Binder mutations against a Niabella lipoprotein

The target was a lipoprotein from Niabella.

Target sequence: MKKTSFLLAVATSGILLFNSCSKNKDTTPANKHVKATITLTSEFKKAEGDYFSVTISGNDQNAHFTDWNVNGVKKTGVSVEVGTDDFNGGKTIVLESLSDVFSGGIEFGGFENANTPFTVSWKIEVGNTVKDEGSEKIVKNQDPVFSKAVSF

Starting minibinder: NSFLFLLKLRFPRSPDPGFLEYLERLLRNPGKHPDFDEFFLKQLREMIKEMRKQFGDEEDEEDEE

Computed backbone of the complex, before any changes:
């Protein structure tokens, strides 16, 4: 029964964190379009044990989860995820909100398991503002592991 | 903390060995992440424990062979 109790506690905590921001509409920018662009270079290979994941989630002003496009394909749910299979051999993945986001966030990170480093590049746009962007070469045994989280 | 929330959303939907390894690597050097407070670390350890149970300990204890 620990699995059931653990999952319930995790979901409850997550919901409360997002919902606590819903009352501040008059002082924050409303109607935010979010676009996240993540690129891994061709050195990223599933067969070499490399790993990478992206999770994005957002709520509208009525606390409904927004839909997203992932490279033009509509995705629904409490969150949208892309992983190692999606990036294998190098890929640019664009995650774009299909309705205005009131609050949300994106987490991405991963590791290299061979002697062939790969590069991750990211650009997180919220409204007409670049909230975060950068590039990093990911090497074997990188410490700390590459991980980023951006709230929007 | 949206970082913890996003990790928790992924856990129930996509448990896999790569994600477990990623979480274990996050714990390898927690002092280098200023957002990793004691609550975050406790929750991360619980997630890892549960995933290890699914992939390792459950074979010995819950499979009534």
């Amino acid at each position: 029964m620990k699995k059931t109790s653990f999952l319930l506690a995790v979901a409850t905590s997550g919901i409360l964190l997002f919902n606590s921001c819903s009352k501040n509409k008059d002082t924050t920018p409303a109607n935010k379009h979010v676009k996240a662009t993540i690129t891994l270079t061709s050195e990223f290979k599933k067969a070499e044990g490399d790993y990478f994941s992206v999770t994005i989630s957002g709520n509208d002003q009525n606390a409904h989860f927004t839909d997203w496009n992932v490279n033009g394909v509509k995705k629904t749910g409490v969150s949208v995820e892309v992983g190692t299979d999606d990036f294998n051999g190098g890929k640019t993945i664009v995650l774009e909100s299909l309705s205005d986001v009131f609050s949300g966030g994106i987490e991405f990170g991963g590791f290299e398991n061979a002697n062939t480093p790969f590069t991750v590049s990211w650009k997180i746009e919220v409204g007409n503002t670049v909230k975060d962007e950068g590039s990093e070469k990911i090497v074997k045994n990188q410490d700390p592991v590459f991980s980023k989280a951006v709230s929007f | 903390n949206s970082f913890l929330f996003l990790l928790k959303l992924r856990f129930p939907r996509s448990p896999d060995p790569g994600f477990l390894e990623y979480l274990e690597r996050l714990l390898r050097n927690p002092g280098k992440h200023p957002d990793f407070d004691e609550f975050f670390l406790k929750q991360l350890r619980e997630m890892i424990k549960e995933m290890r149970k699914q992939f390792g300990d459950e074979e010995d204890e819950e499979d009534e062979e």

All structures and binding effects described here were computed, not measured.

The first mutant changed arginine 10 to lysine and tyrosine 22 to arginine. In the binder's first helix, Arg10 had hydrogen-bonded to the target's Tyr51 and lain against Glu81. In the second, Tyr22 had covered the target's Tyr51, Gly109, Gly110 and Val145 and hydrogen-bonded to Glu107 and Ser147. The pair likely disfavored complex formation severely, and no reliable binding mode emerged. Glycines leave a flat surface that plausibly suited a ring better than a flexible, charged chain.

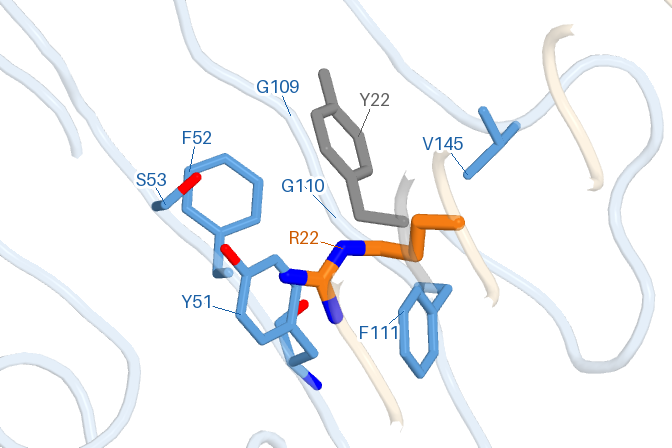
Tyrosine 22 to arginine, overlaid on the parent pose near the target's Tyr51, Gly109 and Gly110, with the old side chain gray, the new orange and target residues blue. Throughout, dashed lines are the polar contacts of just the one model drawn; the description keeps to bonds found in a majority of the models.

The next mutant changed serine 2 to phenylalanine and proline 12 to tyrosine, both in the first helix. Ser2 had hydrogen-bonded to the target's Ser151, while Pro12 had no lasting contact. Predicted affinity came out ahead, and this became the parent sequence. Phe2 rested on the target's Gly104 and Ser151, and Arg10 traded its Tyr51 bond for bonds to the backbone of Val54 and Val82. Tyr12 made no steady contact, but removing proline may have stabilized the helix, so either mutation could have helped.

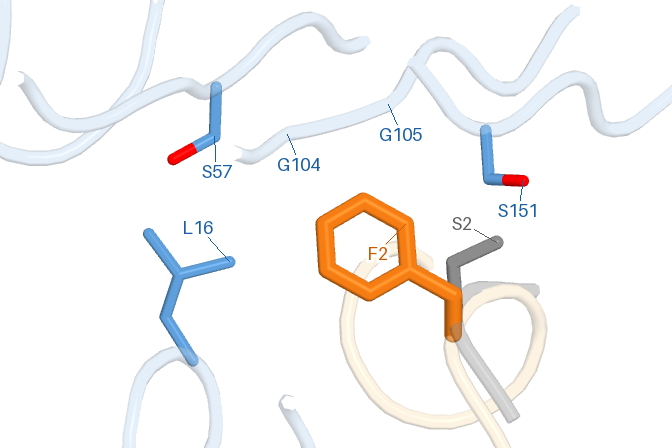
Serine 2 to phenylalanine, with the target's Gly104, Gly105 and Ser151.

Phenylalanine 5 to tryptophan was tested with leucine 9 to glutamine. Phe5 had touched the target's Ser13, and Leu9 had grazed Thr55, Ser57, Val78 and Ser79. The mutant was predicted to bind about as well as the parent, which was retained. Trp5 also reached the target's Leu17, Ser57, Phe65 and Val78, and Gln9 met Ser79. Arg13 lost contacts with Val78 and Ser79, perhaps offsetting the gains.

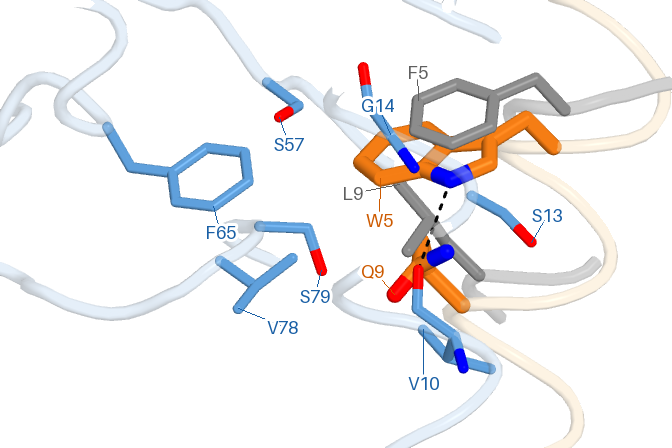
Phenylalanine 5 to tryptophan and leucine 9 to glutamine, with the target's Ser13, Phe65, Val78 and Ser79.

Leucine 7 to glutamine accompanied tyrosine 22 to arginine. Both original residues had contacted the target's Glu107, with Tyr22 also spanning the patch around Gly109. Per the model, the pair probably lowered affinity sharply. No dependable pose was found, as in the earlier Arg22 mutant, which cast suspicion on the loss of Tyr22.

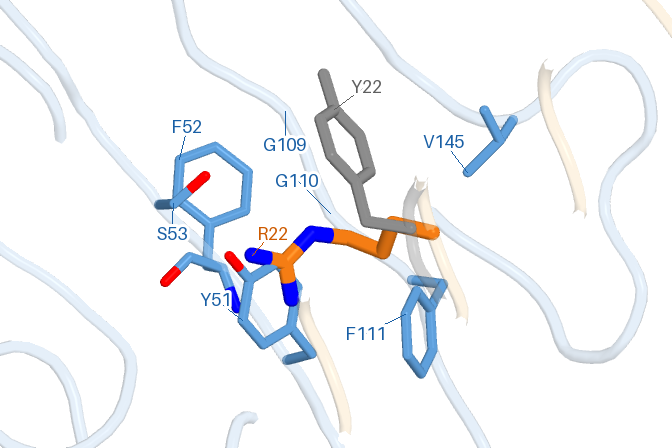
Tyrosine 22 to arginine, overlaid on the parent pose by the target's Tyr51, Gly109 and Phe111.

Asparagine 1 to tyrosine was combined with phenylalanine 3 to tyrosine. Asn1 had no stable contact, and Phe3 had lain on the target's Glu107 and Ala149. These mutations likely disfavored complex formation strongly. Tyr1 stayed clear of the target, while Tyr3 kept the old packing and added a hydrogen bond to Ser147, so the contacts did not explain the drop.

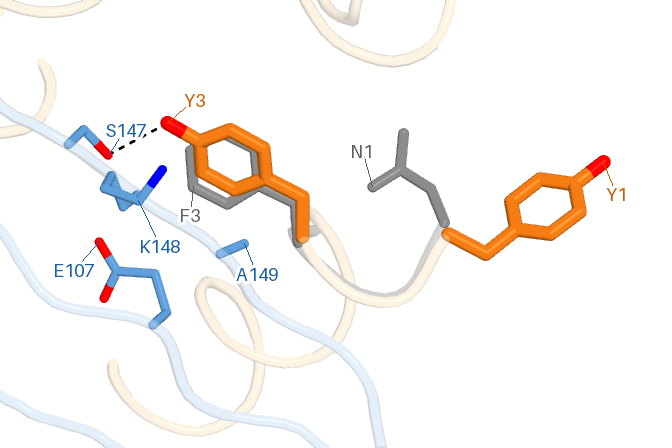
Phenylalanine 3 to tyrosine and asparagine 1 to tyrosine, with the target's Glu107, Ser147 and Ala149.

Another mutant changed leucine 6 to alanine and glutamate 21 to glutamine. Leu6 had sat on the target's strand at Gly105, Ile106 and Glu107, and Glu21 on Phe111. Computed affinity came out about even, and the parent stood. Ala6 touched the target's Thr55 and Glu107, and Gln21 kept Phe111. The binder's Phe2 spread onto Ser57, Ile106 and Glu107, possibly compensating for the smaller side chain.

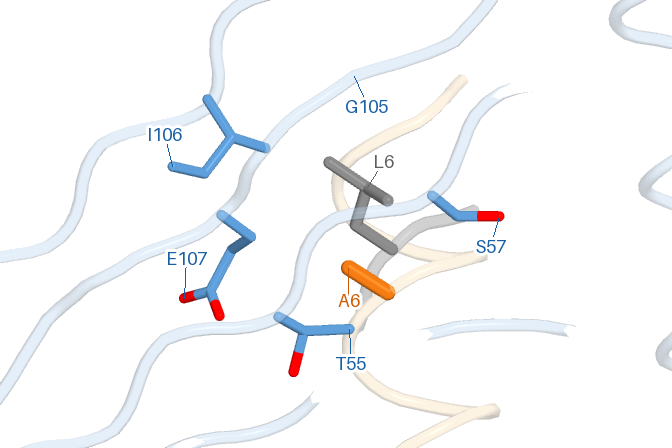
Leucine 6 to alanine, with the target's Thr55, Gly105, Ile106 and Glu107.

Aspartate 16 to phenylalanine came with arginine 25 to histidine. Asp16, in a binder loop, had brushed the target's Tyr51. Arg25 had lain along Phe111 and Val145 and hydrogen-bonded to Asn113. The mutant was a far weaker predicted binder and had no trustworthy pose. Histidine may have been too short to replace arginine, although the new hydrophobic loop residue could also have been responsible.

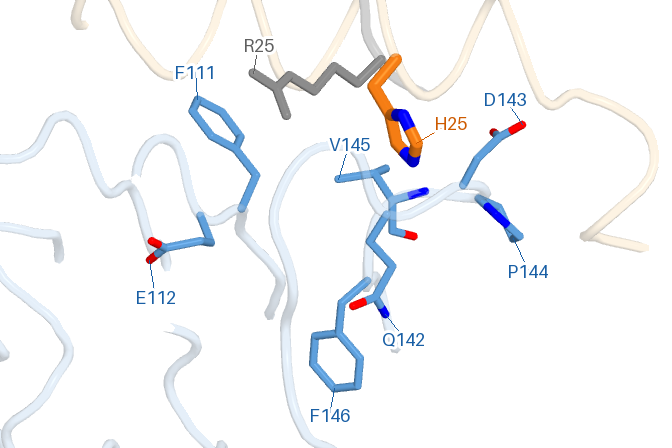
Arginine 25 to histidine, overlaid on the parent pose near the target's Phe111 and Val145.

Arginine 10 to leucine was paired with asparagine 29 to glutamine. Arg10 had contacted the target's Ser53 and Glu81 and bonded to the Val54 and Val82 backbone, while Asn29 had bonded to Asp143. The model indicated that affinity probably fell. Gln29 kept its bond, but Leu10 touched only Glu107, and the binder shifted, pulling Phe3 off Glu107 and Ala149. Leucine's side chain cannot hydrogen-bond, so an anchor had probably been lost.

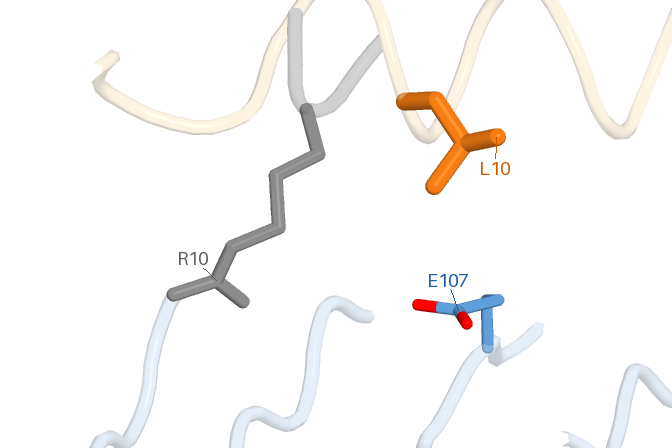
Arginine 10 to leucine by the target's Glu107, with the parent binder overlaid on the new pose.

Leucine 6 to phenylalanine and tyrosine 22 to tryptophan enlarged the residues over the target's Gly105 and Gly109, respectively. Together they likely disfavored complex formation. Phe6 added the target's Thr55 and Ser57. Trp22 bonded to the Phe146 backbone instead of Glu107 and Ser147, and Arg10 exchanged its backbone bonds for Ser53 and Glu107. The extra bulk may have displaced better-placed polar contacts.

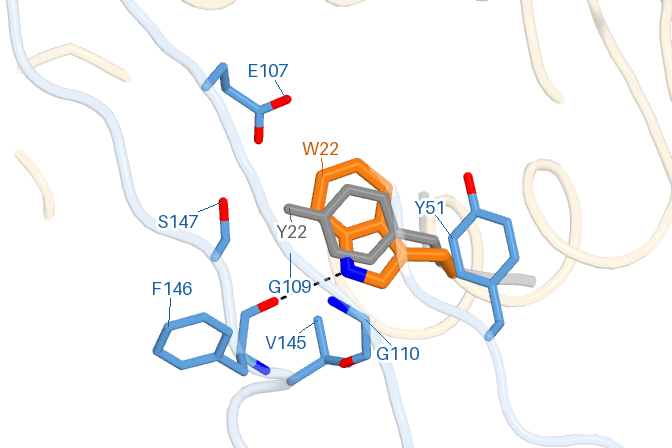
Tyrosine 22 to tryptophan, with the target's Tyr51, Glu107, Phe146 and Ser147.

Asparagine 1 to aspartate was tried with leucine 6 to arginine. Asn1 had been free of steady contacts, whereas Leu6 had covered the target's Gly105 through Glu107. Modelled affinity came out behind the parent's. Asp1 remained unengaged, and Arg6 kept that packing and bonded to the Gly105 backbone, while Tyr22 lost its packing on Ser147. The cost of burying a charge may have outweighed the new bond.

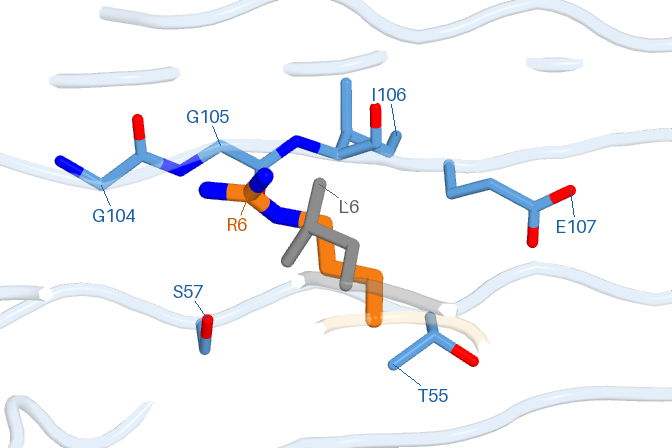
Leucine 6 to arginine, with the target's Gly105, Ile106 and Glu107.

Phenylalanine 2 to histidine was joined by leucine 9 to glutamine. Phe2 had rested on the target's Gly104 and Ser151, and Leu9 had only skimmed the area around Val78. The mutant was a stronger predicted binder and became the parent sequence. His2 lay on the target's Gly104 and Gly105 and hydrogen-bonded to the Gly104 backbone. Gln9 settled on Val78 and Ser79, and Leu6 gained Thr55 and Ile56. A polar ring plausibly suited exposed glycines because it could both cover them and bond to their backbone.

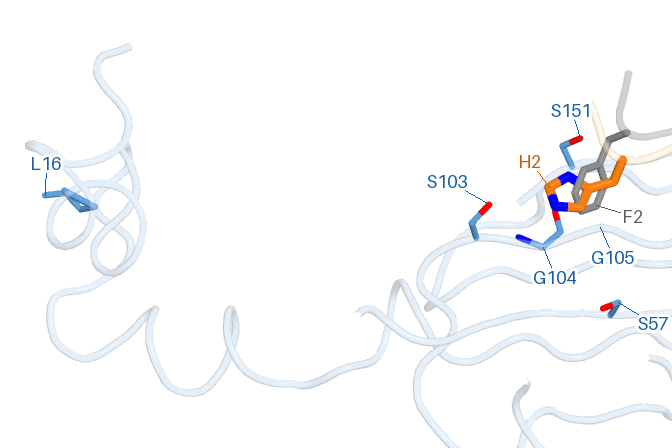
Phenylalanine 2 to histidine, with the target's Gly104, Gly105 and Ser151.

Histidine 2 to phenylalanine was then combined with serine 14 to histidine. His2 had bonded to the target's Gly104, and Ser14, in a loop, had marginal contact with Glu81. According to the model, affinity probably decreased. His14 packed against the target's Glu81, and Phe2 still covered Gly104 and Gly105, but Leu6 left Ile56. Loss of the histidine's backbone bond was a plausible cause.

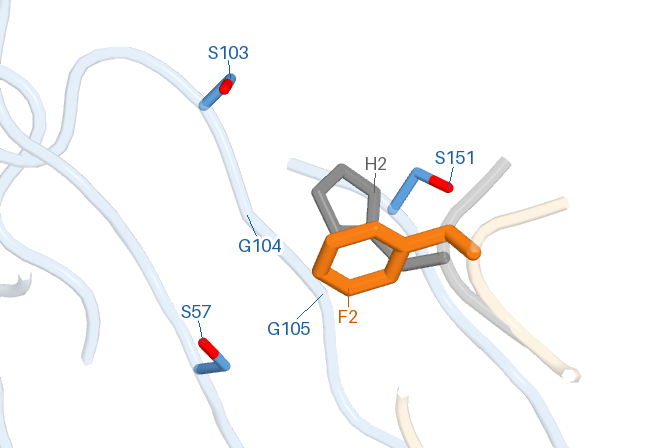
Histidine 2 to phenylalanine, with the target's Ser103, Gly104 and Gly105.

Histidine 2 to phenylalanine was also paired with arginine 13 to lysine. Alongside His2's bond to the target's Gly104, Arg13 had supplied a bond to the Ser79 backbone and a salt bridge to Glu81. This pair likely disfavored complex formation. Lys13 preserved those interactions, whereas Phe2 reached Ser57 but lacked the Gly104 bond. Both reversions thus pointed toward His2, though neither isolated it.

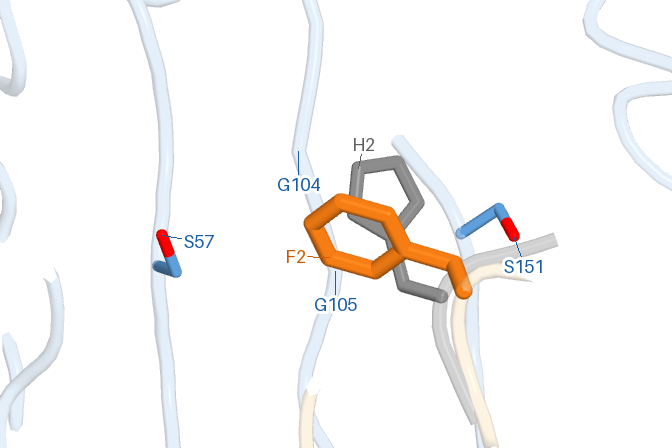
Histidine 2 to phenylalanine near the target's Ser57, Gly104 and Gly105, with the parent binder overlaid on the new pose.

Phenylalanine 3 to alanine went with glutamine 54 to arginine. Phe3 had covered the target's Glu107 and Ala149, while Gln54, in the third helix, had no regular contact. Predicted affinity came out far behind, with no credible pose. Removing the ring seemed the likelier cause, since a methyl group could not fill its place.

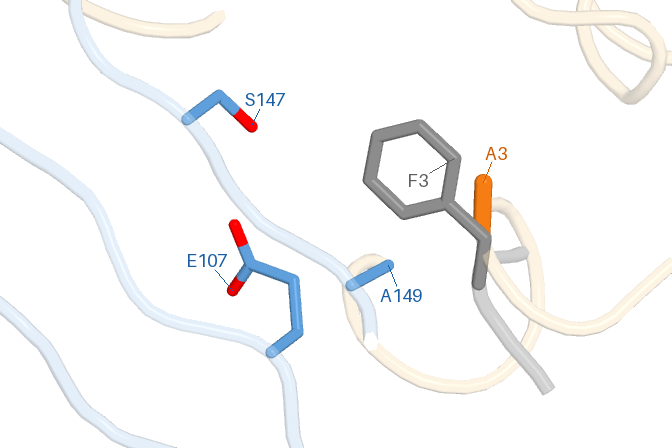
Phenylalanine 3 to alanine, overlaid on the parent pose by the target's Glu107, Ser147 and Ala149.

Tyrosine 22 to methionine was tested with asparagine 29 to valine. Tyr22 had bonded to the target's Glu107 and Ser147, and Asn29 to Asp143. The result was a weaker binder in the model. Met22 retained most of the packing and Val29 touched the target's Pro144, but those bonds vanished and the binder's Phe19 left Tyr51. Nonpolar contact alone was apparently insufficient.

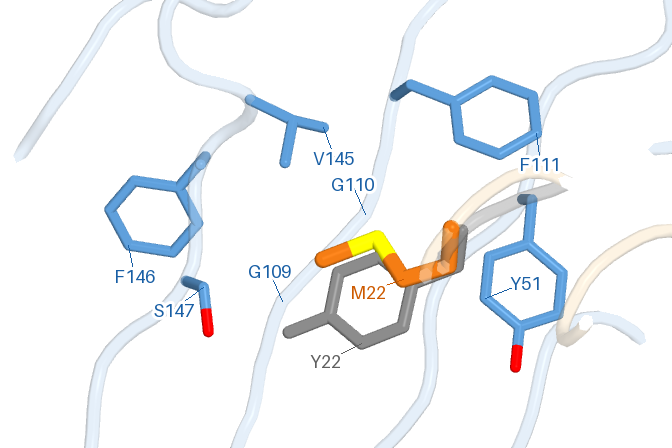
Tyrosine 22 to methionine, with the target's Tyr51, Gly109, Phe111 and Ser147.

Leucine 6 to arginine was combined with glycine 18 to leucine. Leu6 had spanned the target's Thr55, Ile56 and Gly105 through Glu107, and Gly18 had just reached Tyr51 and Phe111. Per the model, affinity probably dropped steeply. Leu18 packed on both target rings, but Arg6 lost Ile56 and Glu107, and Leu7 and Tyr22 lost packing on Glu107. Bulk at position 18 may have compounded a poorly placed charge at position 6.

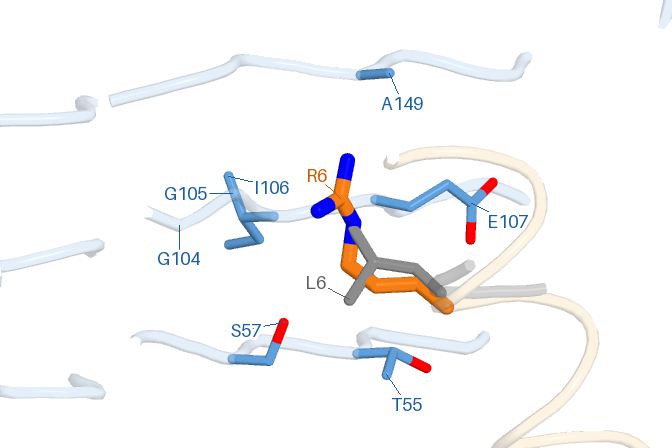
Leucine 6 to arginine, with the target's Thr55, Gly105, Ile106 and Glu107.

Leucine 7 to tyrosine came with arginine 28 to serine. Leu7 had leaned on the target's Glu107, and Arg28 had grazed Asp143. The mutations likely disfavored complex formation. Ser28 made no steady contact, and Tyr7 bonded to the target's Glu107 and Ser147. However, His2 lost its Gly104 bond and Phe3 left Glu107, suggesting that the larger ring had nudged the first helix out of place.

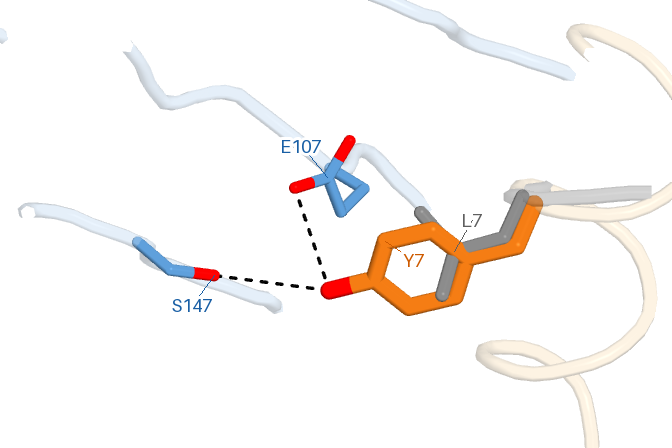
Leucine 7 to tyrosine, with the target's Glu107 and Ser147.

Phenylalanine 5 to tryptophan was paired with leucine 6 to alanine. Phe5 had lightly touched the target's Ser57, Phe65 and Val78, while Leu6 had bridged the Thr55 and Ile106 strands. Computed affinity came out behind. Trp5 packed on the target's Ser57, Val78 and Ser79, but Ala6 reached only Thr55 and Glu107, and His2 lost its backbone bond. Alanine may have been tolerated earlier because Phe2 filled in for it.

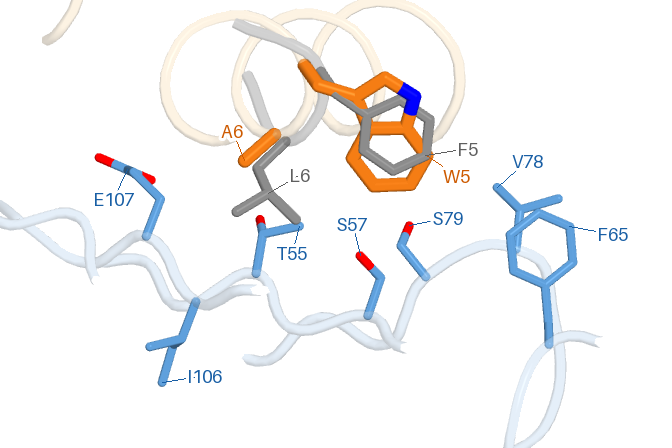
Leucine 6 to alanine and phenylalanine 5 to tryptophan, with the target's Thr55, Val78 and Glu107.

The best design carried serine 2 to histidine, leucine 9 to glutamine and proline 12 to tyrosine. It was predicted to bind far better than the start, with a confidently modelled interface.

Final sequence: NHFLFLLKQRFYRSPDPGFLEYLERLLRNPGKHPDFDEFFLKQLREMIKEMRKQFGDEEDEEDEE

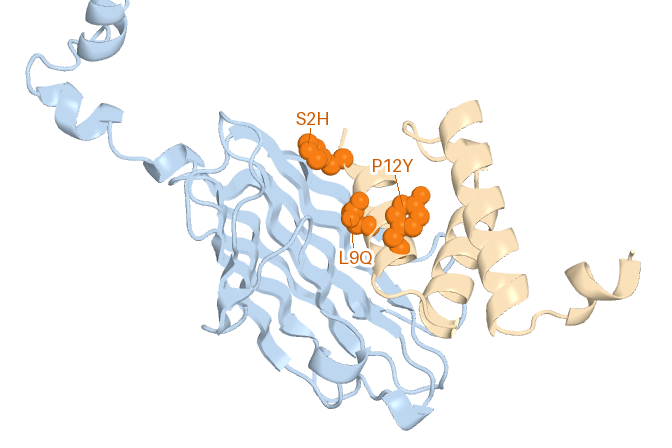
The final complex, with the target pale blue, the binder pale orange and side chains differing from the start as orange spheres.

Although mutations always came in pairs, the predictions favored a consistent pattern on the target's strands. In the binder's first helix, they favored a polar ring at position 2 against the target's Gly104 backbone, phenylalanine at 3 over Glu107 and Ala149, and leucines at 6 and 7 beside Glu107. Gln9 fitted by the target's Val78 and Ser79, and long, positively charged donors suited positions 10 and 13 around Glu81 and the nearby backbone. In the second helix, they favored Tyr22, with its ring over the target's Gly109 and Gly110 and its hydroxyl available to Glu107 and Ser147. Arg25 beside the target's Phe111 and Asn113 and an amide at loop position 29 facing Asp143 completed the pattern. The predictions argued against replacing Tyr22 or Phe3, placing arginine at 6, enlarging 6 or 7, and adding contacts at the expense of existing hydrogen bonds to the target's backbone.